The target is a bacterial heme-binding protein, with this sequence: MVLTDELVDALCKAAKDKSEKVGVDISFAICDASGLPKAFRRYGEALVLSTTLVPGKAYTAAITQCKTKDVAAASSEGAPLMAIQTNDPRITLVAGGYPFFIKGKIVGGLGVGGGTEEQDCTIAEYVVSVFEEFTTK

We start from this 66-residue minibinder: SLSKLERMQLRFARMRKRLDEMRAELKANANGDPKAQKKLKKDIIEHIARMVRLVMAIYKQAQKEQ

A model of the two together, with the target as the first chain:
């Protein structure tokens, strides 16, 4: 299965719609399994820092196949992955990045930023659920 | 029969499921023994690190098979 433009557009709409219900402006990004960008949108007046972090959240989730929150937890001082960023400066250790799969194979990563950690993750989890609905029919 | 790459990907999928189980255990025992909770949290972190290292190995294996 491939990240078609139609699917990417649907995921962007899902992120926008959920962010409105949550009440926060976000930046949103999608990349494919190789980390190549498929979409970026800064909605409304999303915090400026989110424009640089959000593509990295998507990238990190895709190439580690883990949530960025999980990678961050394993990368703190004294933790097993503490040096992960020194090898790839695109690695972003901030919550809000999520991988998505079809039948156990990585398809891509998405990133949400601009709200609190809980808001970003709530929106990201919703978008992953929309992806799963599209791919399980 | 499964290729080496396919076996590695299956192992990663099992590790993702195991991570979910460890988190469920942590939540189910939220008011349990503090020492056991602390150990489980540490085990979760080490499990995540192993997952990431396996993905790095999967990436290298996929490049070899190109």
């Amino acid at each position: 299965m491939v990240l078609t433009d139609e699917l990417v557009d649907a995921l962007c709409k899902a992120a926008k719609d959920k962010s409105e219900k949550v009440g926060v402006d976000i930046s949103f990004a999608i990349c494919d399994a190789s980390g190549l960008p498929k979409a970026f949108r800064r909605y409304g007046e999303a915090l400026v820092l989110s424009t640089t972090l959000v593509p990295g959240k998507a990238y990190t989730a895709a190439i580690t196949q883990c949530k960025t929150k999980d990678v961050a937890a394993a990368s703190s001082e004294g933790a097993p992955l503490m040096a992960i960023q020194t090898n790839d400066p695109r690695i972003t250790l901030v919550a809000g990045g999520y991988p998505f799969f079809i039948k156990g194979k990585i398809v891509g990563g998405l990133g949400v930023g601009g709200g609190t950690e809980e808001q970003d993750c709530t929106i990201a989890e919703y978008v992953v659920s929309v992806f799963e609905e599209f791919t399980t029919k | 029969s499964l290729s080496k790459l396919e076996r590695m990907q299956l192992r990663f999928a099992r590790m993702r499921k195991r991570l979910d189980e460890m988190r469920a255990e942590l939540k189910a025992n939220a008011n349990g023994d503090p020492k056991a909770q602390k150990k489980l949290k540490k085990d979760i972190i080490e499990h995540i690190a192993r997952m990431v290292r396996l993905v790095m190995a999967i990436y290298k294996q996929a490049q070899k098979e190109q």

Every structure and outcome here comes from comparing computed models, and none is measured.

Our first mutant is A49L, on the binder's second helix, where alanine rests against the target's P80 and L81. The complex is predicted to hold less tightly than with the starting sequence, which remains our working design. Leucine keeps L81 but trades P80 for the target's A74, so it may be too big to settle where alanine does.

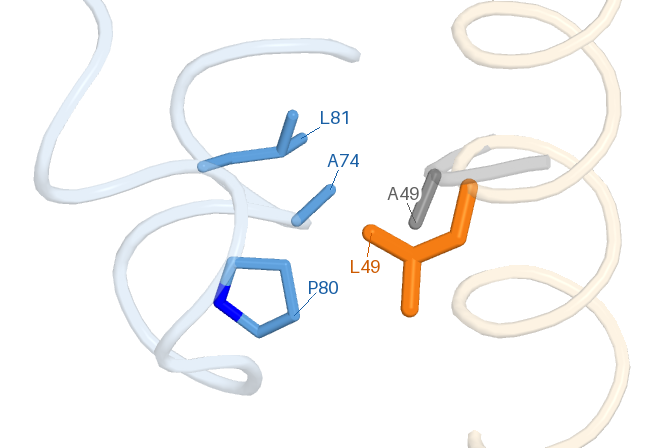
A49L beside the target's A74, P80 and L81, with the old side chain gray, the new one orange and target residues blue. These views use one predicted model apiece and draw its polar contacts as dashes; the description keeps to bonds found in a majority of the models.

Now take R16E, I48V and A49M together. On the binder's first helix, R16 lies against the target's F101; on the second, I48 meets the target's D70 and A74, and A49 meets its P80 and L81. What these swaps do to predicted binding is weaken it greatly. The mutant finds no reliable placement on the target, so we cannot single out a cause.

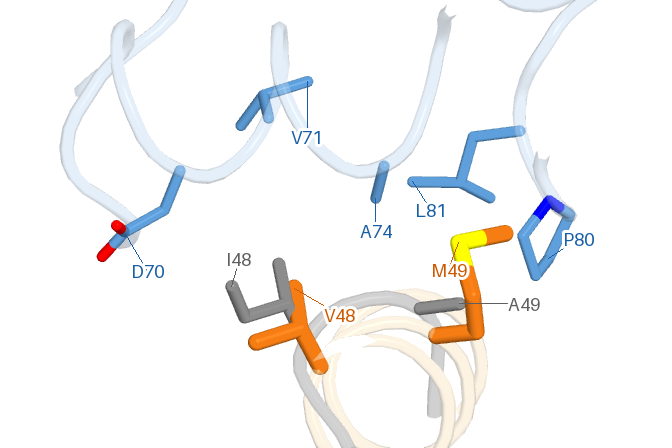
I48V and A49M, overlaid on the working design's pose, with the target's D70, V71, A74, P80 and L81.

I45P replaces a second-helix isoleucine that touches the target's A74 and P80. Seemingly, this mutant's affinity is far lower than the working design's, as modelled. Proline only grazes the target's A73, A74 and P80. It probably sacrifices nonpolar contact, and with no backbone NH to donate, it may also distort the helix.

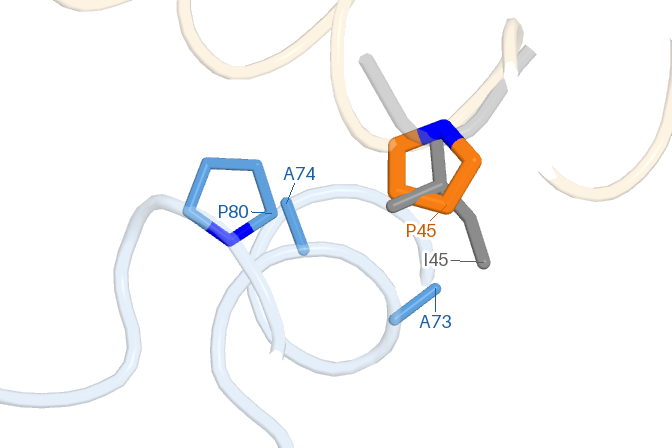
I45P with the target's A73, A74 and P80.

As for A49M alone, replacing the alanine against the target's P80 and L81, the prediction is looser binding. Methionine touches the target's A74 instead, while the binder's I45 shifts from A74 to E77. As with leucine, extra bulk appears to disturb a close fit.

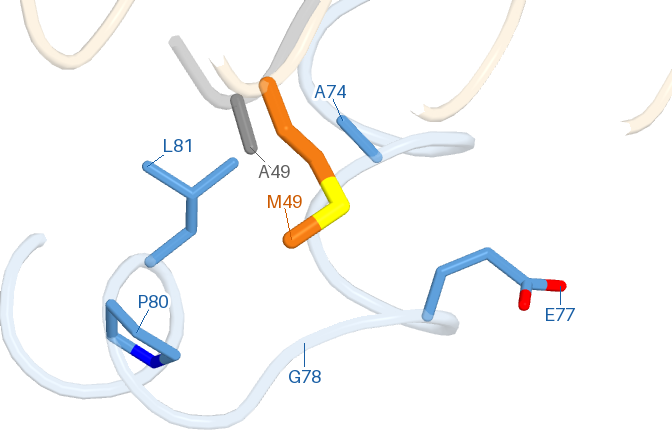
A49M among the target's A74, E77, G78, P80 and L81.

The next mutant combines F12Y, R16L and R53G. The binder's F12, on the first helix, touches the target's Q65 and shares F101 with R16; the binder's R53, on the second, hydrogen-bonds to the backbone of the target's P80. This complex is predicted to be far weaker than the working design's. No dependable arrangement emerges, so contacts cannot explain why, although glycine does tend to destabilize helices.

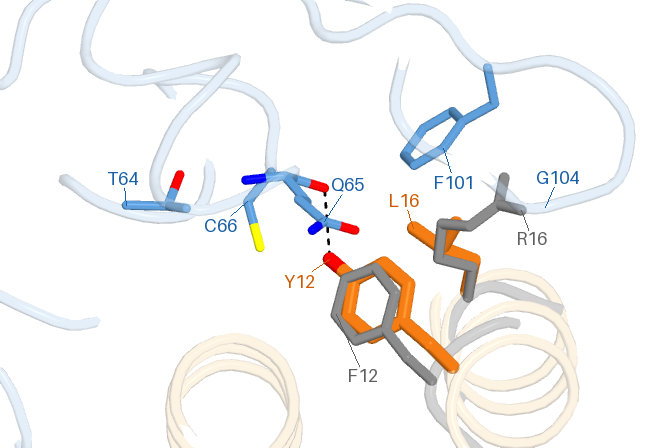
F12Y and R16L with the target's T64, Q65, C66, F101 and G104.

R16M puts an uncharged chain in place of the binder arginine lying on the target's F101. Its computed effect is to weaken binding. Methionine still reaches F101, and the binder's Y59 even gains a hydrogen bond to the backbone of the target's I63. The contacts don't explain the loss; perhaps arginine's charge or flat tip matters.

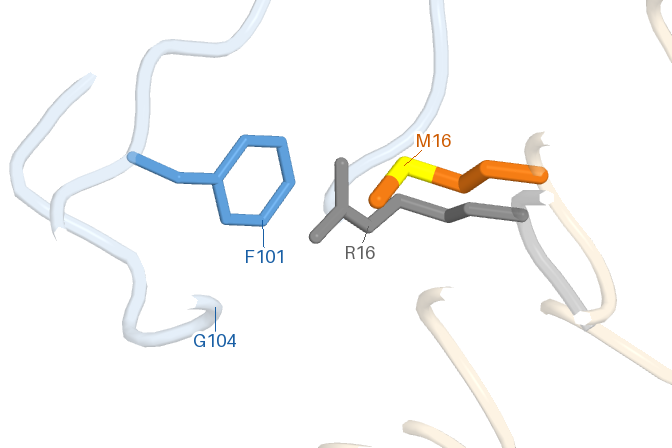
R16M beside the target's F101 and G104.

Consider R16L, I45V and A49L, at binder positions that touch the target's F101, its A74 and P80, and its P80 and L81, respectively. Predicted affinity appears far lower than the working design's. The mutant cannot be placed with confidence. A49L is unfavorable alone, but we cannot apportion the loss among these swaps.

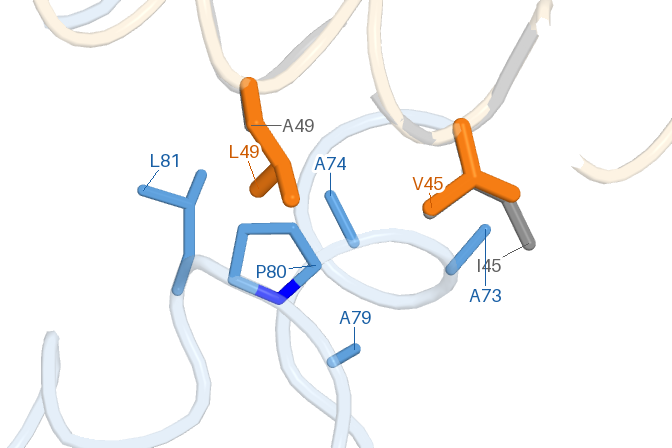
A49L and I45V, overlaid on the working design's pose, with the target's A73, A74, A79, P80 and L81.

With R16N, the binder arginine against the target's F101 becomes short and polar. For this swap, the expectation is a looser hold. Asparagine makes no lasting contact, although the binder's F12 picks up the target's C66. Taken with methionine, this suggests that the site prefers arginine's combination of reach and charge. Our working design is still the starting sequence.

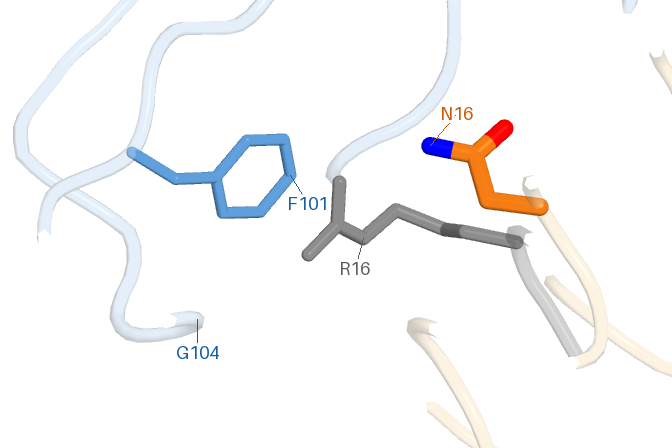
R16N with the target's F101 and G104.

Along the second helix, we now try R53L, M56F and Y59R. The binder's R53 hydrogen-bonds to the target's P80 backbone, M56 just brushes the target's I84, and Y59 has no consistent partner. The modelled complex holds more tightly, and this mutant becomes the working design.

The binder's L53 gives up the hydrogen bond and leans on the target's L81, while F56 lies against T64 and I84. The binder's R59 touches the target's I63 and hydrogen-bonds to the A33 backbone, and its V52 gains the target's C66. Broader nonpolar contact and a new polar anchor may both help, but no swap can take the credit alone.

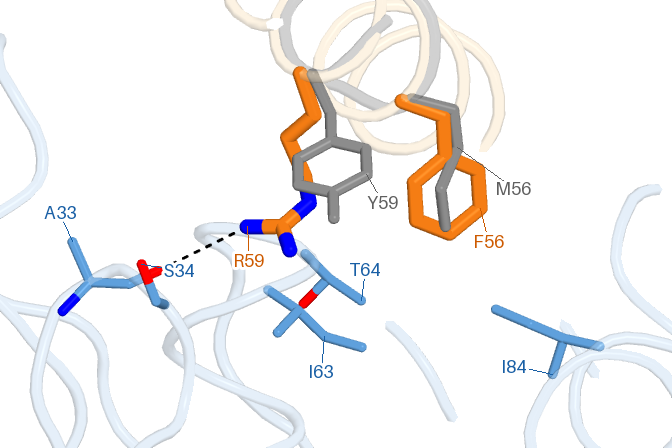
Y59R and M56F with the target's A33, S34, I63, T64 and I84.

N31G changes a binder loop residue that has no regular contact with the target. What it does to predicted binding is leave it about as is, and we keep asparagine. Glycine makes no lasting contact either, presumably because the loop lies away from the interface.

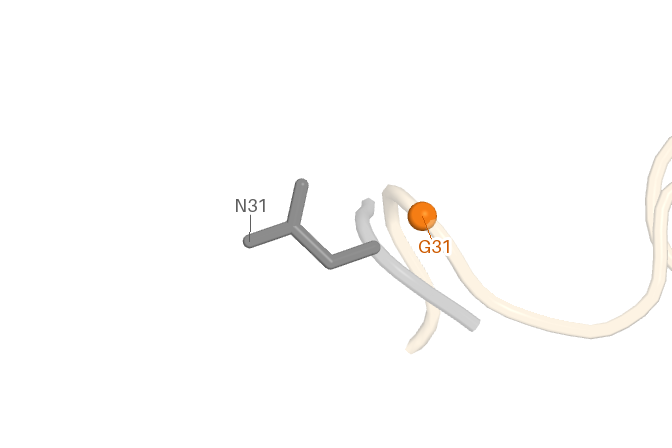
N31G, with no target residue near enough to draw.

I45D brings a negative charge to a second-helix position that currently touches the target's A74. Computed affinity is seemingly far below the working design's. Aspartate contacts the target's A73 instead. A carboxylate is costly to strip of water, and this nonpolar patch probably offers little in return.

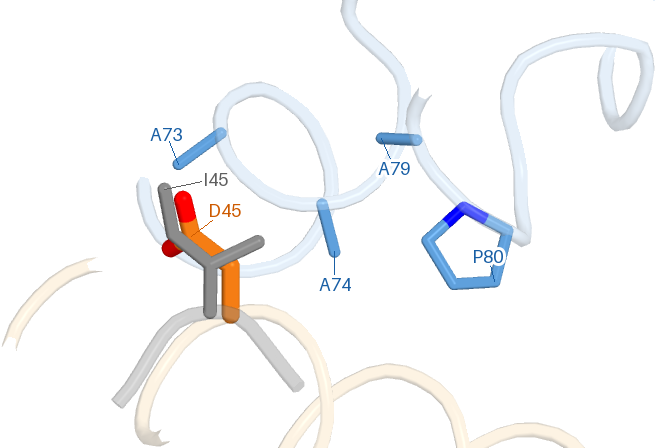
I45D with the target's A73, A74, A79 and P80.

On the first helix, R23Q replaces an arginine that forms a salt bridge with the target's D70 but also sits near its positively charged K67. Here the prediction is tighter binding, and the swap joins the working design. Glutamine hydrogen-bonds to D70, likely keeping a polar link while relieving repulsion from K67.

Other contacts move too, which complicates that reading. The binder's I45 regains the target's P80, while its V52, L53 and F56 lose the target's C66, L81 and T64, respectively.

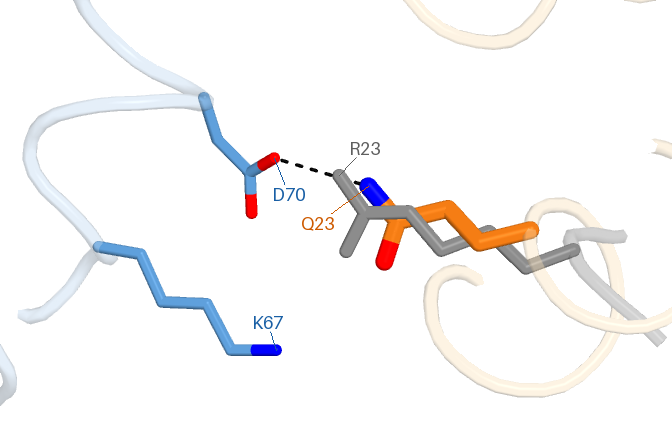
R23Q beside the target's K67 and D70.

R50D reverses the charge of a second-helix residue with no stable partner on the target. The complex is predicted to hold about as tightly as before, so arginine stays. Aspartate finds no partner either, which suggests that charge matters little here.

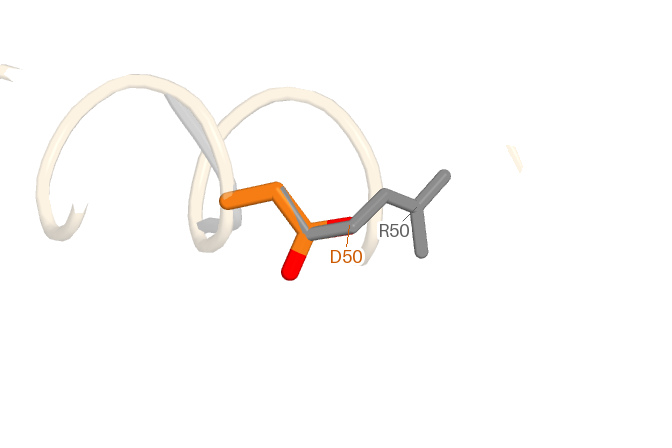
R50D, with no target residue within drawing range.

I45F puts an aromatic ring where the binder's second-helix isoleucine meets the target's A74 and P80. What this does to modelled binding is weaken it greatly, and isoleucine stays. Phenylalanine loses both contacts and touches the target's A73. Together with proline and aspartate, this suggests that the site needs isoleucine's shape as well as its nonpolar character.

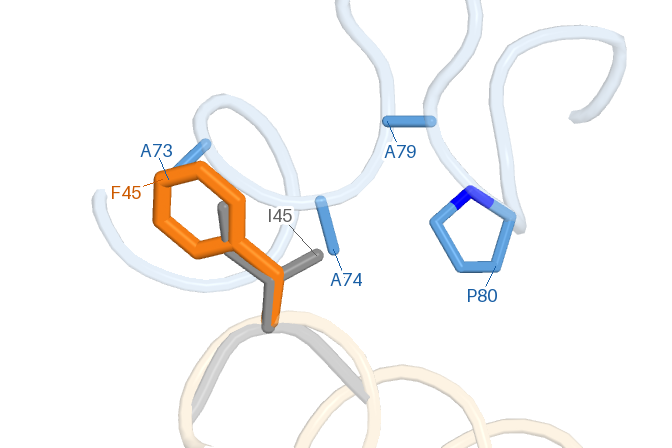
I45F with the target's A73, A74, A79 and P80.

V55A trims a second-helix valine that sits against the target's T64 and Q65. This mutant's predicted affinity comes out higher than the working design's, and we carry the swap forward. Alanine keeps both contacts, and the binder's F56 recovers T64. The smaller side chain may let the helix settle closer.

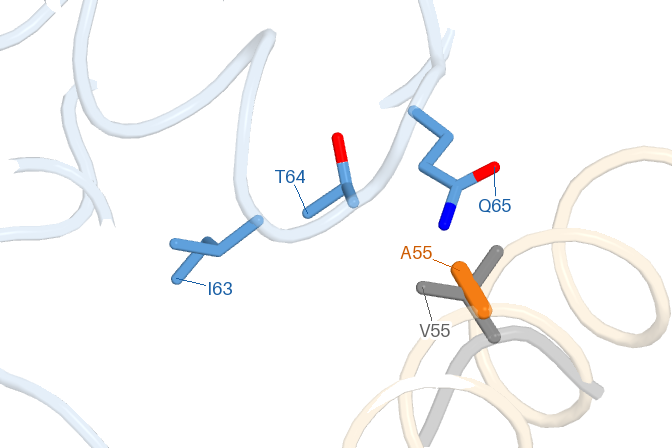
V55A beside the target's I63, T64 and Q65.

Now combine F12I, V52N and R59N. The binder's F12 touches the target's Q65 and F101, its second-helix V52 touches T64 and L81, and its R59 lies on I63 while hydrogen-bonding to the A33 backbone. For this mutant, we get looser predicted binding, and the working design stands.

The binder's I12 keeps only Q65, N52 brings a polar group to valine's old partners, and N59 hydrogen-bonds to the target's backbone at I63 instead of A33. The binder's R16 gains a hydrogen bond to the target's G104 backbone, while its A55 loses Q65. Lost aromatic contact, a partly buried amide and shorter reach could each contribute.

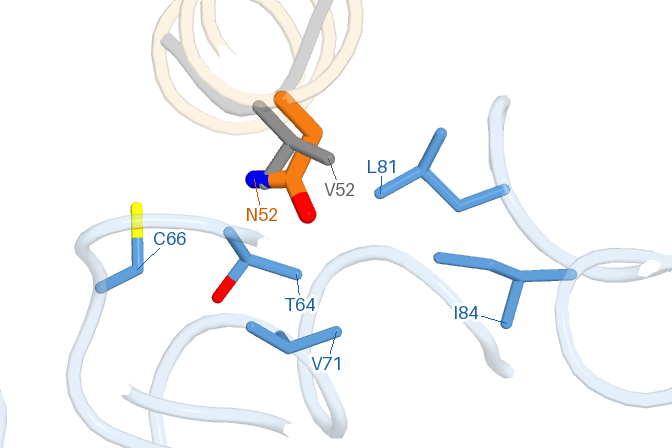
V52N among the target's T64, C66, V71, L81 and I84.

The best design overall carries R23Q, R53L, V55A, M56F and Y59R. It is predicted to bind far better than the start, with a confidently modelled interface, and its sequence is: SLSKLERMQLRFARMRKRLDEMQAELKANANGDPKAQKKLKKDIIEHIARMVLLAFAIRKQAQKEQ

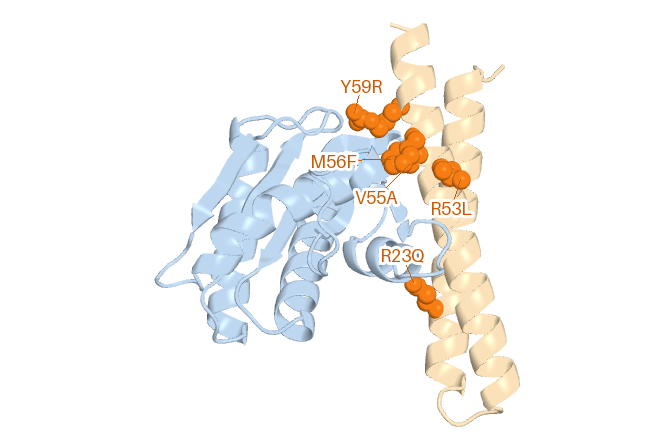
The whole final complex, with the target pale blue, the binder pale orange and side chains that differ from the start as orange spheres.

So what does this target want? The predictions favor a closely fitted, mostly nonpolar second helix. The binder's I45, I48 and A49 cover the target's D70, A74, P80 and L81, while its M51, V52 and A55 meet the target's T64, Q65 and C66. The predictions favor isoleucine at 45 and small alanines at 49 and 55. An aromatic F56 against the target's I63 and T64, and a long R59 reaching its A33 backbone, are favored as a set with L53.

On the binder's first helix, the predictions favor keeping F12 and R16 against the target's F101, with a neutral hydrogen-bonding residue at 23, where the target's D70 has K67 nearby. They argue against bulk at binder position 49, against proline, aspartate or phenylalanine at 45, and against giving up arginine at 16.